# Tuning an antibody against a PqqD family protein

The surface this antibody covers lies mostly along two helices of a PqqD family protein from Megasphaera massiliensis. It mixes greasy leucine and methionine side chains with charged ones, and has acidic residues at its edges. The binder is an Fv, with its heavy chain (HC) and light chain (LC) each numbered sequentially from the first residue. Nothing here is measured: the structures are computed, and every verdict on binding is inferred from them.

The target sequence: MEYKVVYDWIKDKKPLNKALKSKDNQDLLIVCSSSLDIYYFNTTAALILKAANGKNTVDEIKKMFLMRFEVDESQLETDLVDTIRDLQWKNLIVLEA

The starting antibody: VH: QVQLVQSGAELKKPGASVKLSCKASGYTSTDYIISWVKQATGQGLEWIGEIFPQFDVTYYNEKFKGRATLTADKSTSTAYMELRSLRSEDSAVYFCARGNNRGALDIWGTGTTVTVSS VL: DIQMTQSPSSLSASVGDRVTITCKASDHIYKSLAWYQQKPGQAPRLLISGASTLQTGVPSRFSGSGTGKDYTLTISSLQPEDFATYYCQQLYKWPLTFGGGTKVEIK

The predicted pose of the binder on its target:
Amino acid sequence: MEYKVVYDWIKDKKPLNKALKSKDNQDLLIVCSSSLDIYYFNTTAALILKAANGKNTVDEIKKMFLMRFEVDESQLETDLVDTIRDLQWKNLIVLEA
Amino acid sequence: QVQLVQSGAELKKPGASVKLSCKASGYTSTDYIISWVKQATGQGLEWIGEIFPQFDVTYYNEKFKGRATLTADKSTSTAYMELRSLRSEDSAVYFCARGNNRGALDIWGTGTTVTVSS
Amino acid sequence: DIQMTQSPSSLSASVGDRVTITCKASDHIYKSLAWYQQKPGQAPRLLISGASTLQTGVPSRFSGSGTGKDYTLTISSLQPEDFATYYCQQLYKWPLTFGGGTKVEIK
């Protein structure tokens, strides 16, 4: 399935952070999942988790990144799809309507 | 004209709180980041944090996390910074500034002087 | 946190001199860097964003360059109004740290 098709499907969903606890430590975000697994995230995933408040759509999170970083929009959409899939797999976010 | 108008000087005692305001005019305030920067007398610039008013998302310098709270009121185009449990080392000029699409601070307020003394 | 080491901390120069100020980041910042000018009693003024892009209204004697960890602000011919303190800021990773500043004074 092409990244554009996947992005269009999720762009109006509202990510909600399901982590039990998180803490910034130097350049990493340390996150505890509901299954008590510990994960370490770099800048991109940390930004998504901090913006995943159940009120912002994926497309709004993209706009937030574009306001802050000079990046290619198509590449950003690809990166968002990949990161959101990883966070879903780890039970750290859900996508709500 | 594009500008950020900051609230007036504050004199506080240790342990008190202060809430500073930063009103945007001349542009669509929800399209831009607002950052807060501290400058103590004779010192350099220290980044406190930033807010995305459209999305109610904030990022803080760890030094200020737990004591600083950034908020924004979209209906009045006003950003706020509250600093709690004030100490003498919090005496400084506090600037608000608008970030462009590279995060660079292209419009600055004139600053609010906060003096903390017993 | 990415540390920004700015040098020199101060310098003395004459009108017409070429002035060079450097910032070194403790990690790669991929040209995500701004330069500011601040005069006493005033707010900072943005000069350059993206390491090399001149802000509208800033004189062309100001230029920025650099890549990786090493960045430079150059004033090609110093003018009387350029005596100020200059700061860099990295914008790559939170917290968005400033350099310690470079005070440019009259010789």

At the outset, HC F52, F55, V57 and Y59 cover the target's helices, while HC E50 forms a salt bridge with target R68. Each mutant is built on the working design, the best so far, and compared with it.

1. What does HC R102E, a charge reversal in CDR-H3, do? Predicted affinity hardly moves. The arginine packs against target E70 and forms a salt bridge with it, whereas the glutamate puts like charges side by side. Either that bridge is worth little, or new contacts elsewhere, including one between HC D56 and target K55, make up for it. The working design keeps its arginine.

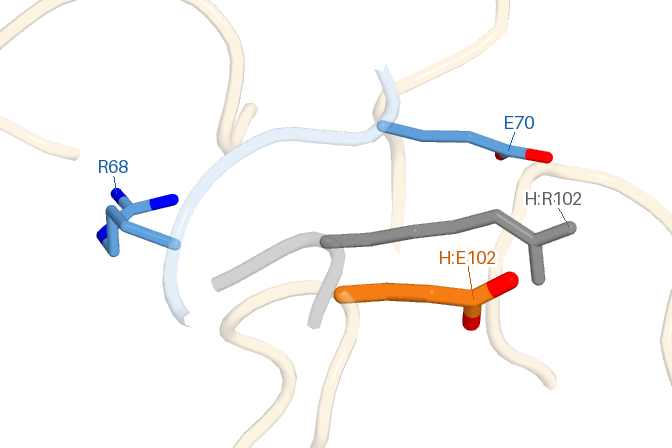
HC R102E beside target R68 and E70, with the old side chain in gray, the new one in orange and target residues in blue, as in all the close-ups. Throughout, dashed lines are the polar contacts of just the one model drawn; the text counts only contacts that most of the models share.

2. How does HC V57I + Y59L + G103L with LC L96E fare? Predicted affinity falls sharply. Before the change, HC V57 and Y59 cover target L47, K50, A51 and M64, while HC G103 and LC L96 sit by target R68. The mutant has no reliable pose, so its contacts are unknown. Crowding or a buried charge could be responsible, but no single mutation can be blamed, and none is kept.

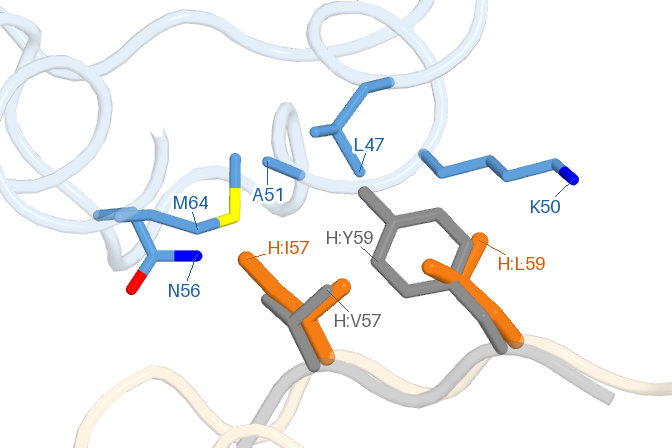
HC V57I + Y59L with target L47, K50, A51, N56 and M64.

3. Does HC N101Q, in CDR-H3, make a difference? The mutant is about as good a predicted binder as the working design. The asparagine skims the target from L66 to E70, and the longer glutamine only grazes M67. Neither amide appears to contribute much, and the asparagine stays.

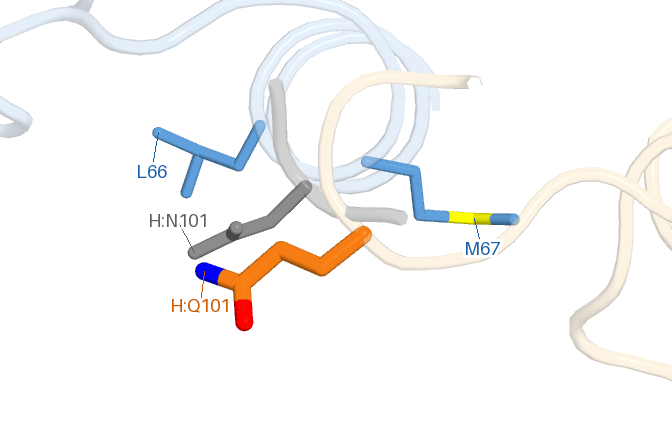
HC N101Q near target L66 and M67.

4. What about HC T30F, in CDR-H1? Predicted affinity holds steady. The threonine just brushes target M67, and the phenylalanine makes no lasting contact. A hydrophobic ring probably offers little without a surface to rest on, and it is not adopted.

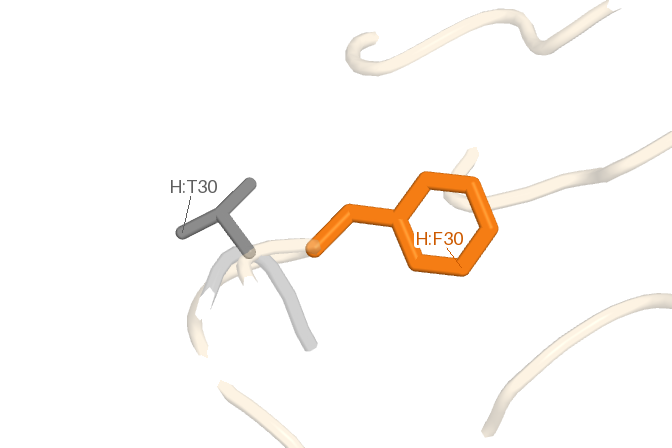
HC T30F, with no target residue near enough to draw.

5. What comes of HC Y32F + F52A + R102K with LC L96K? This is a much poorer predicted binder, and it is set aside. No dependable pose emerges, leaving only the old contacts as clues. HC Y32 is peripheral, and lysine keeps the charge that HC R102 offers target E70. However, alanine removes the HC F52 ring from target M64 and R68, and LC L96K brings a positive charge toward R68. Both are plausible but unproven causes.

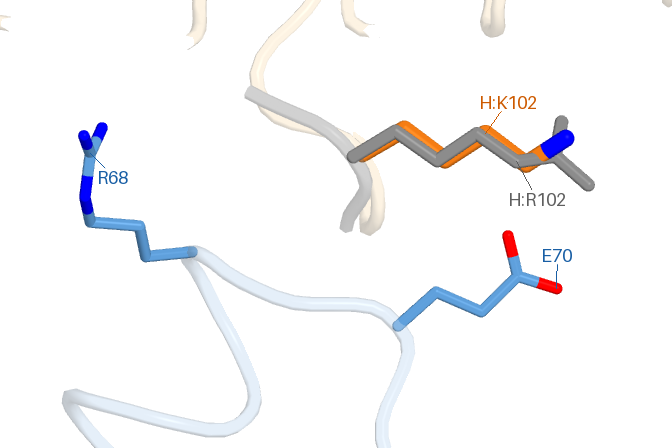
HC R102K with target R68 and E70.

6. And HC F52W + R102K with LC K93N + L96W? Again predicted affinity drops steeply. The model cannot settle on a pose. HC F52 and LC L96 both lie against target R68, so a tryptophan at each may overfill that space. The mutations also alter the partners of target E70 and D27 (HC R102 and LC K93), so the cause stays open. The working design is unchanged.

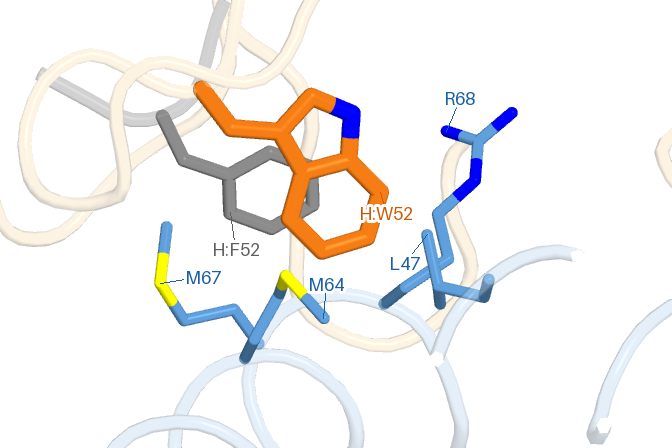
HC F52W with target L47, M64, M67 and R68.

7. What happens with HC R102Y? Predicted affinity rises. The salt bridge to target E70 goes, but the tyrosine lies against target R68, F69 and E70 and adds a hydrogen bond to R68 involving the backbone. HC I33 loses its packing on target M67 and R68. Since arginine and glutamate score alike at this position, the ring's broad contact seems to matter more than charge. This mutant becomes the working design.

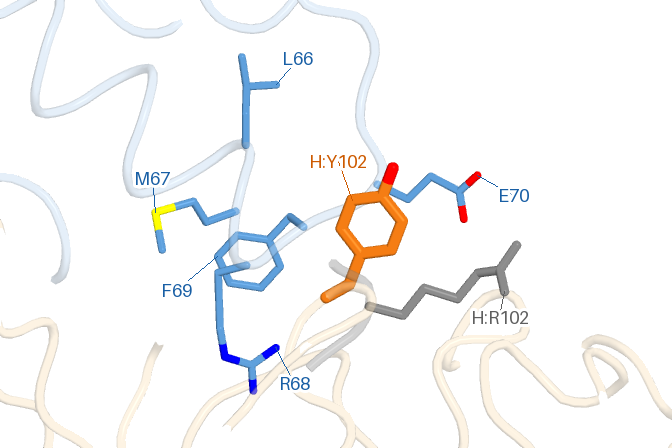
HC R102Y alongside target L66, M67, R68, F69 and E70.

8. Where does HC Y32F + F55H + D56S + G103T lead? It gives a poorer predicted binder, which is not kept. Histidine at HC 55 gains a hydrogen bond to the backbone of target E60 but gives up the phenylalanine's packing on K63 and M67. The serine loses the aspartate's links to target N53 and K55. HC 32 remains marginal, HC 103 loses its faint contacts, and the hydrogen bond from HC Y102 to target R68 disappears. Any of these losses could contribute.

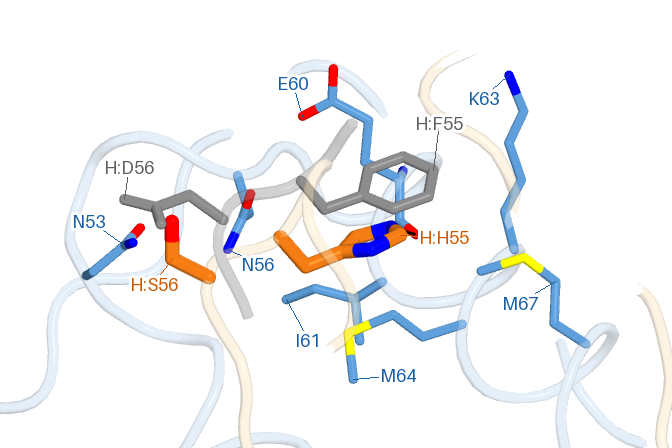
HC F55H + D56S among target N53, N56, E60, I61, K63, M64 and M67.

9. What is the effect of HC Y59V, in CDR-H2? The mutant is a better predicted binder. The tyrosine packs against target L47, K50 and M64 and hydrogen-bonds to the backbone of L47, while the valine scarcely reaches L47. Meanwhile LC W94 gains packing on target T43. The smaller residue may let the partners settle together more comfortably, though the contacts alone do not explain the gain. The valine joins the working design.

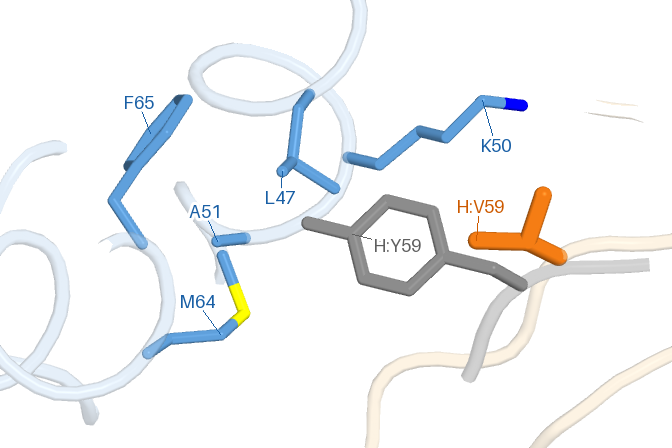
HC Y59V facing target L47, K50, A51, M64 and F65.

10. Does LC T53K, in CDR-L2, change anything? Predicted affinity stays about level. Neither side chain makes steady contact with the target, so the added charge has no evident partner. The threonine remains.

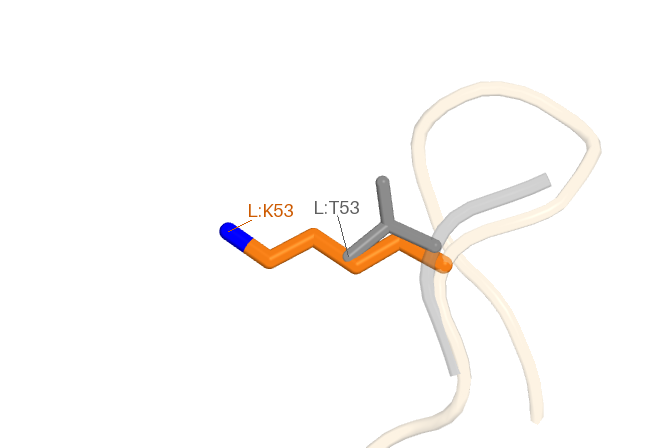
LC T53K, with no target residue within drawing range.

11. How does LC L96Y, in CDR-L3, perform? Predicted affinity falls a long way. Like the leucine, the tyrosine packs on target R68, and it even adds a hydrogen bond. But HC Y102 loses its hold on target R68 and F69, while HC I33 regains M67 and R68. The bulkier residue seems to disrupt a better arrangement around the arginine, so the leucine stays.

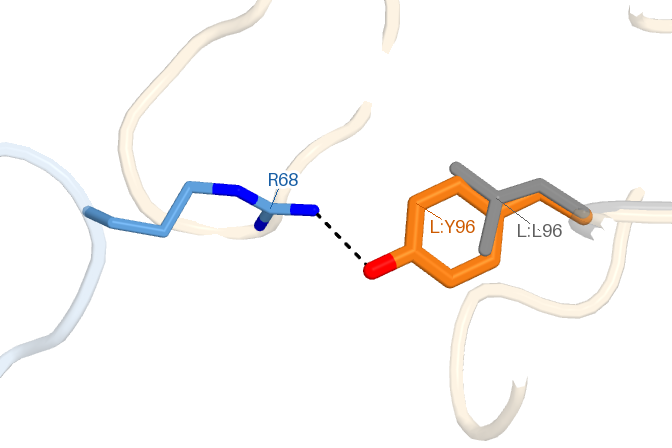
LC L96Y at target R68, with the old binder laid onto the new pose.

12. What follows from HC D31N + Y32L + E50D + F55L? A far poorer predicted binder results, and it is dropped. Its pose is too uncertain to read. HC D31 and Y32 only graze target M67, which makes the other mutations likelier suspects. Aspartate shortens the reach of HC E50 toward target R68, and leucine replaces a ring that spreads across target N56, E60, K63, M64 and M67.

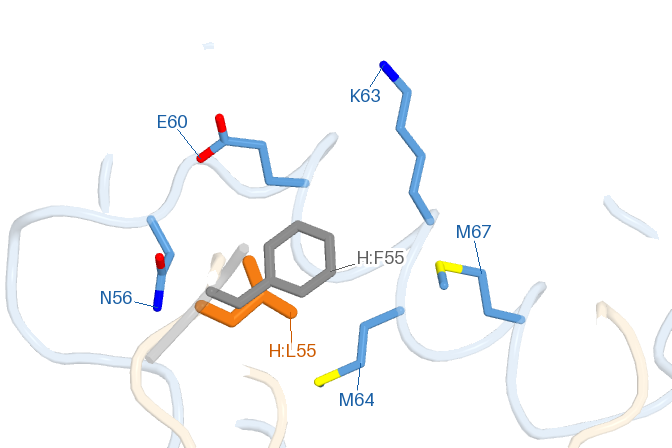
HC F55L with target N56, E60, K63, M64 and M67.

13. What does HC Y102K do? Predicted affinity falls. The lysine touches target E70 but loses the tyrosine's packing on R68 and F69 and its backbone hydrogen bonds with M67 and R68. This supports the idea that a flat ring suits the spot better than a flexible charged chain. The tyrosine is retained.

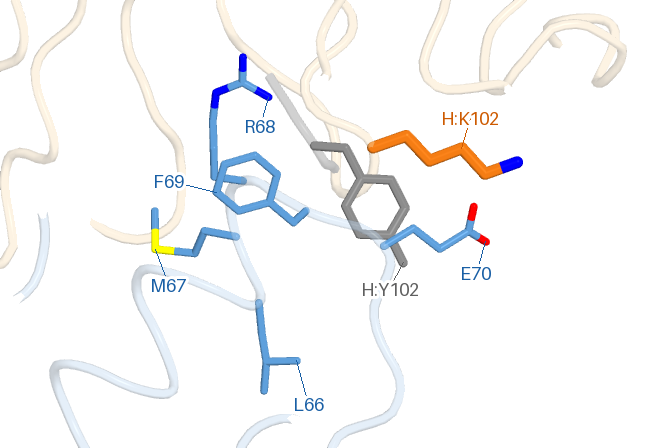
HC Y102K next to target L66, M67, R68, F69 and E70.

14. Does HC Y32I, in CDR-H1, matter? There is no clear change in predicted affinity. Tyrosine and isoleucine both make only glancing contact with target M67, which suggests a tolerant edge position. The working design stands.

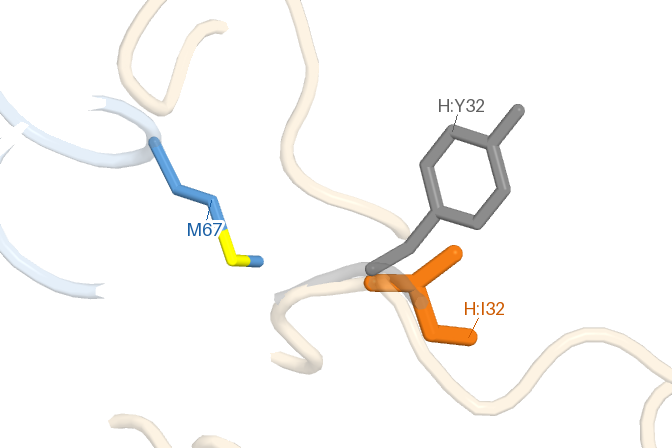
HC Y32I near target M67.

15. How about HC Y32W + Y102N with LC Y92F + K93N? Predicted affinity is much lower, and the mutant is discarded. The small asparagine at HC 102 barely reaches the stretch that the tyrosine covers. LC K93N trades a salt bridge with target D27 for a hydrogen bond to target T43, while HC 32 and LC 92 stay peripheral. Losing the HC 102 ring fits the result in mutant 13, but losing the bridge may count too.

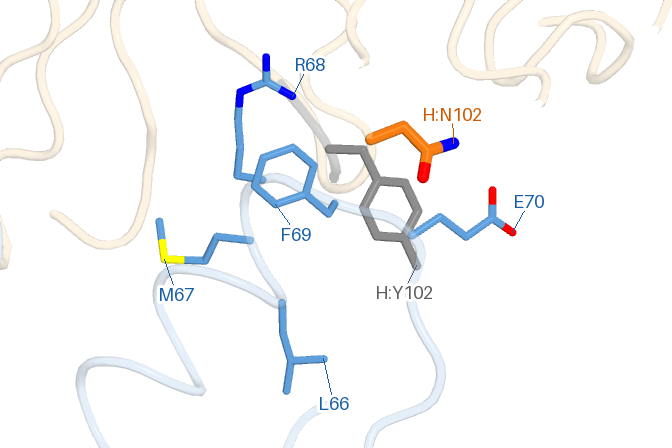
HC Y102N with target L66, M67, R68, F69 and E70.

16. What does HC Y32I with LC T53K + Y92N + P95S bring? Predicted affinity rises. In CDR-L3, the proline makes no steady contact, whereas serine, with a hydroxyl and a free backbone NH, hydrogen-bonds to target D27 through side chain and backbone. LC W94 shifts from target R68 and F69 toward D27, and LC K93 gains a backbone hydrogen bond with R68. The other mutated residues only brush the target. HC Y32I and LC T53K are each neutral alone, so LC P95S is an appealing explanation, but it is never tested by itself. All four are carried forward.

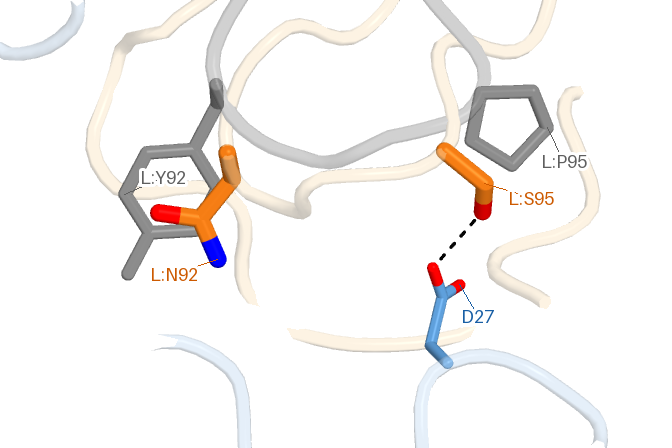
LC P95S + Y92N near target D27.

The best design overall is mutant 16, a far better predicted binder than the start, with a confidently modelled interface. It carries HC Y32I + Y59V + R102Y and LC T53K + Y92N + P95S.

Its sequence: VH: QVQLVQSGAELKKPGASVKLSCKASGYTSTDIIISWVKQATGQGLEWIGEIFPQFDVTVYNEKFKGRATLTADKSTSTAYMELRSLRSEDSAVYFCARGNNYGALDIWGTGTTVTVSS VL: DIQMTQSPSSLSASVGDRVTITCKASDHIYKSLAWYQQKPGQAPRLLISGASKLQTGVPSRFSGSGTGKDYTLTISSLQPEDFATYYCQQLNKWSLTFGGGTKVEIK

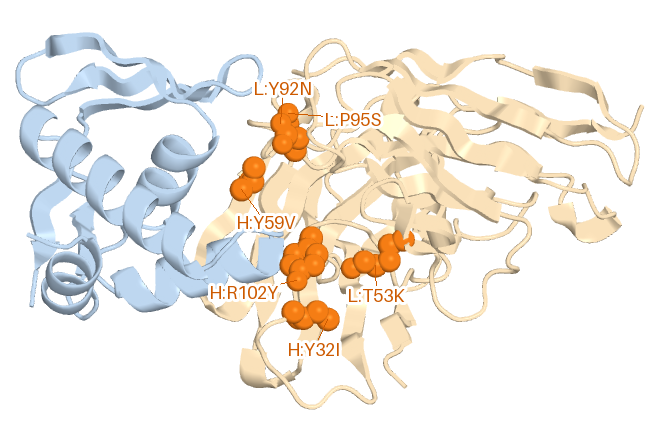
The final complex, with the target in pale blue, the binder in pale orange and side chains that differ from the start as orange spheres.

So what does this target want? The predictions favor a close fit around target R68: an acid at HC E50, aromatic rings at HC F52 and Y102, and a modest leucine at LC 96. Along the helices they favor a ring at HC F55 over target M64 and M67, with compact valines at HC 57 and 59. At the other edge, LC W94 covers target T43 and L47, while LC K93 and S95 give target D27 polar partners. Support is firmest for HC Y102, HC V59 and LC L96, where single mutations isolate the effect.

The predictions argue against extra bulk at LC 96, against trading the HC 102 ring for a charge, and against changing several core contacts at once. Lone mutations at HC 30, 32 and 101 or LC 53 bring no clear predicted gain. A new hydrogen bond is best judged by what its neighbors lose to make room for it.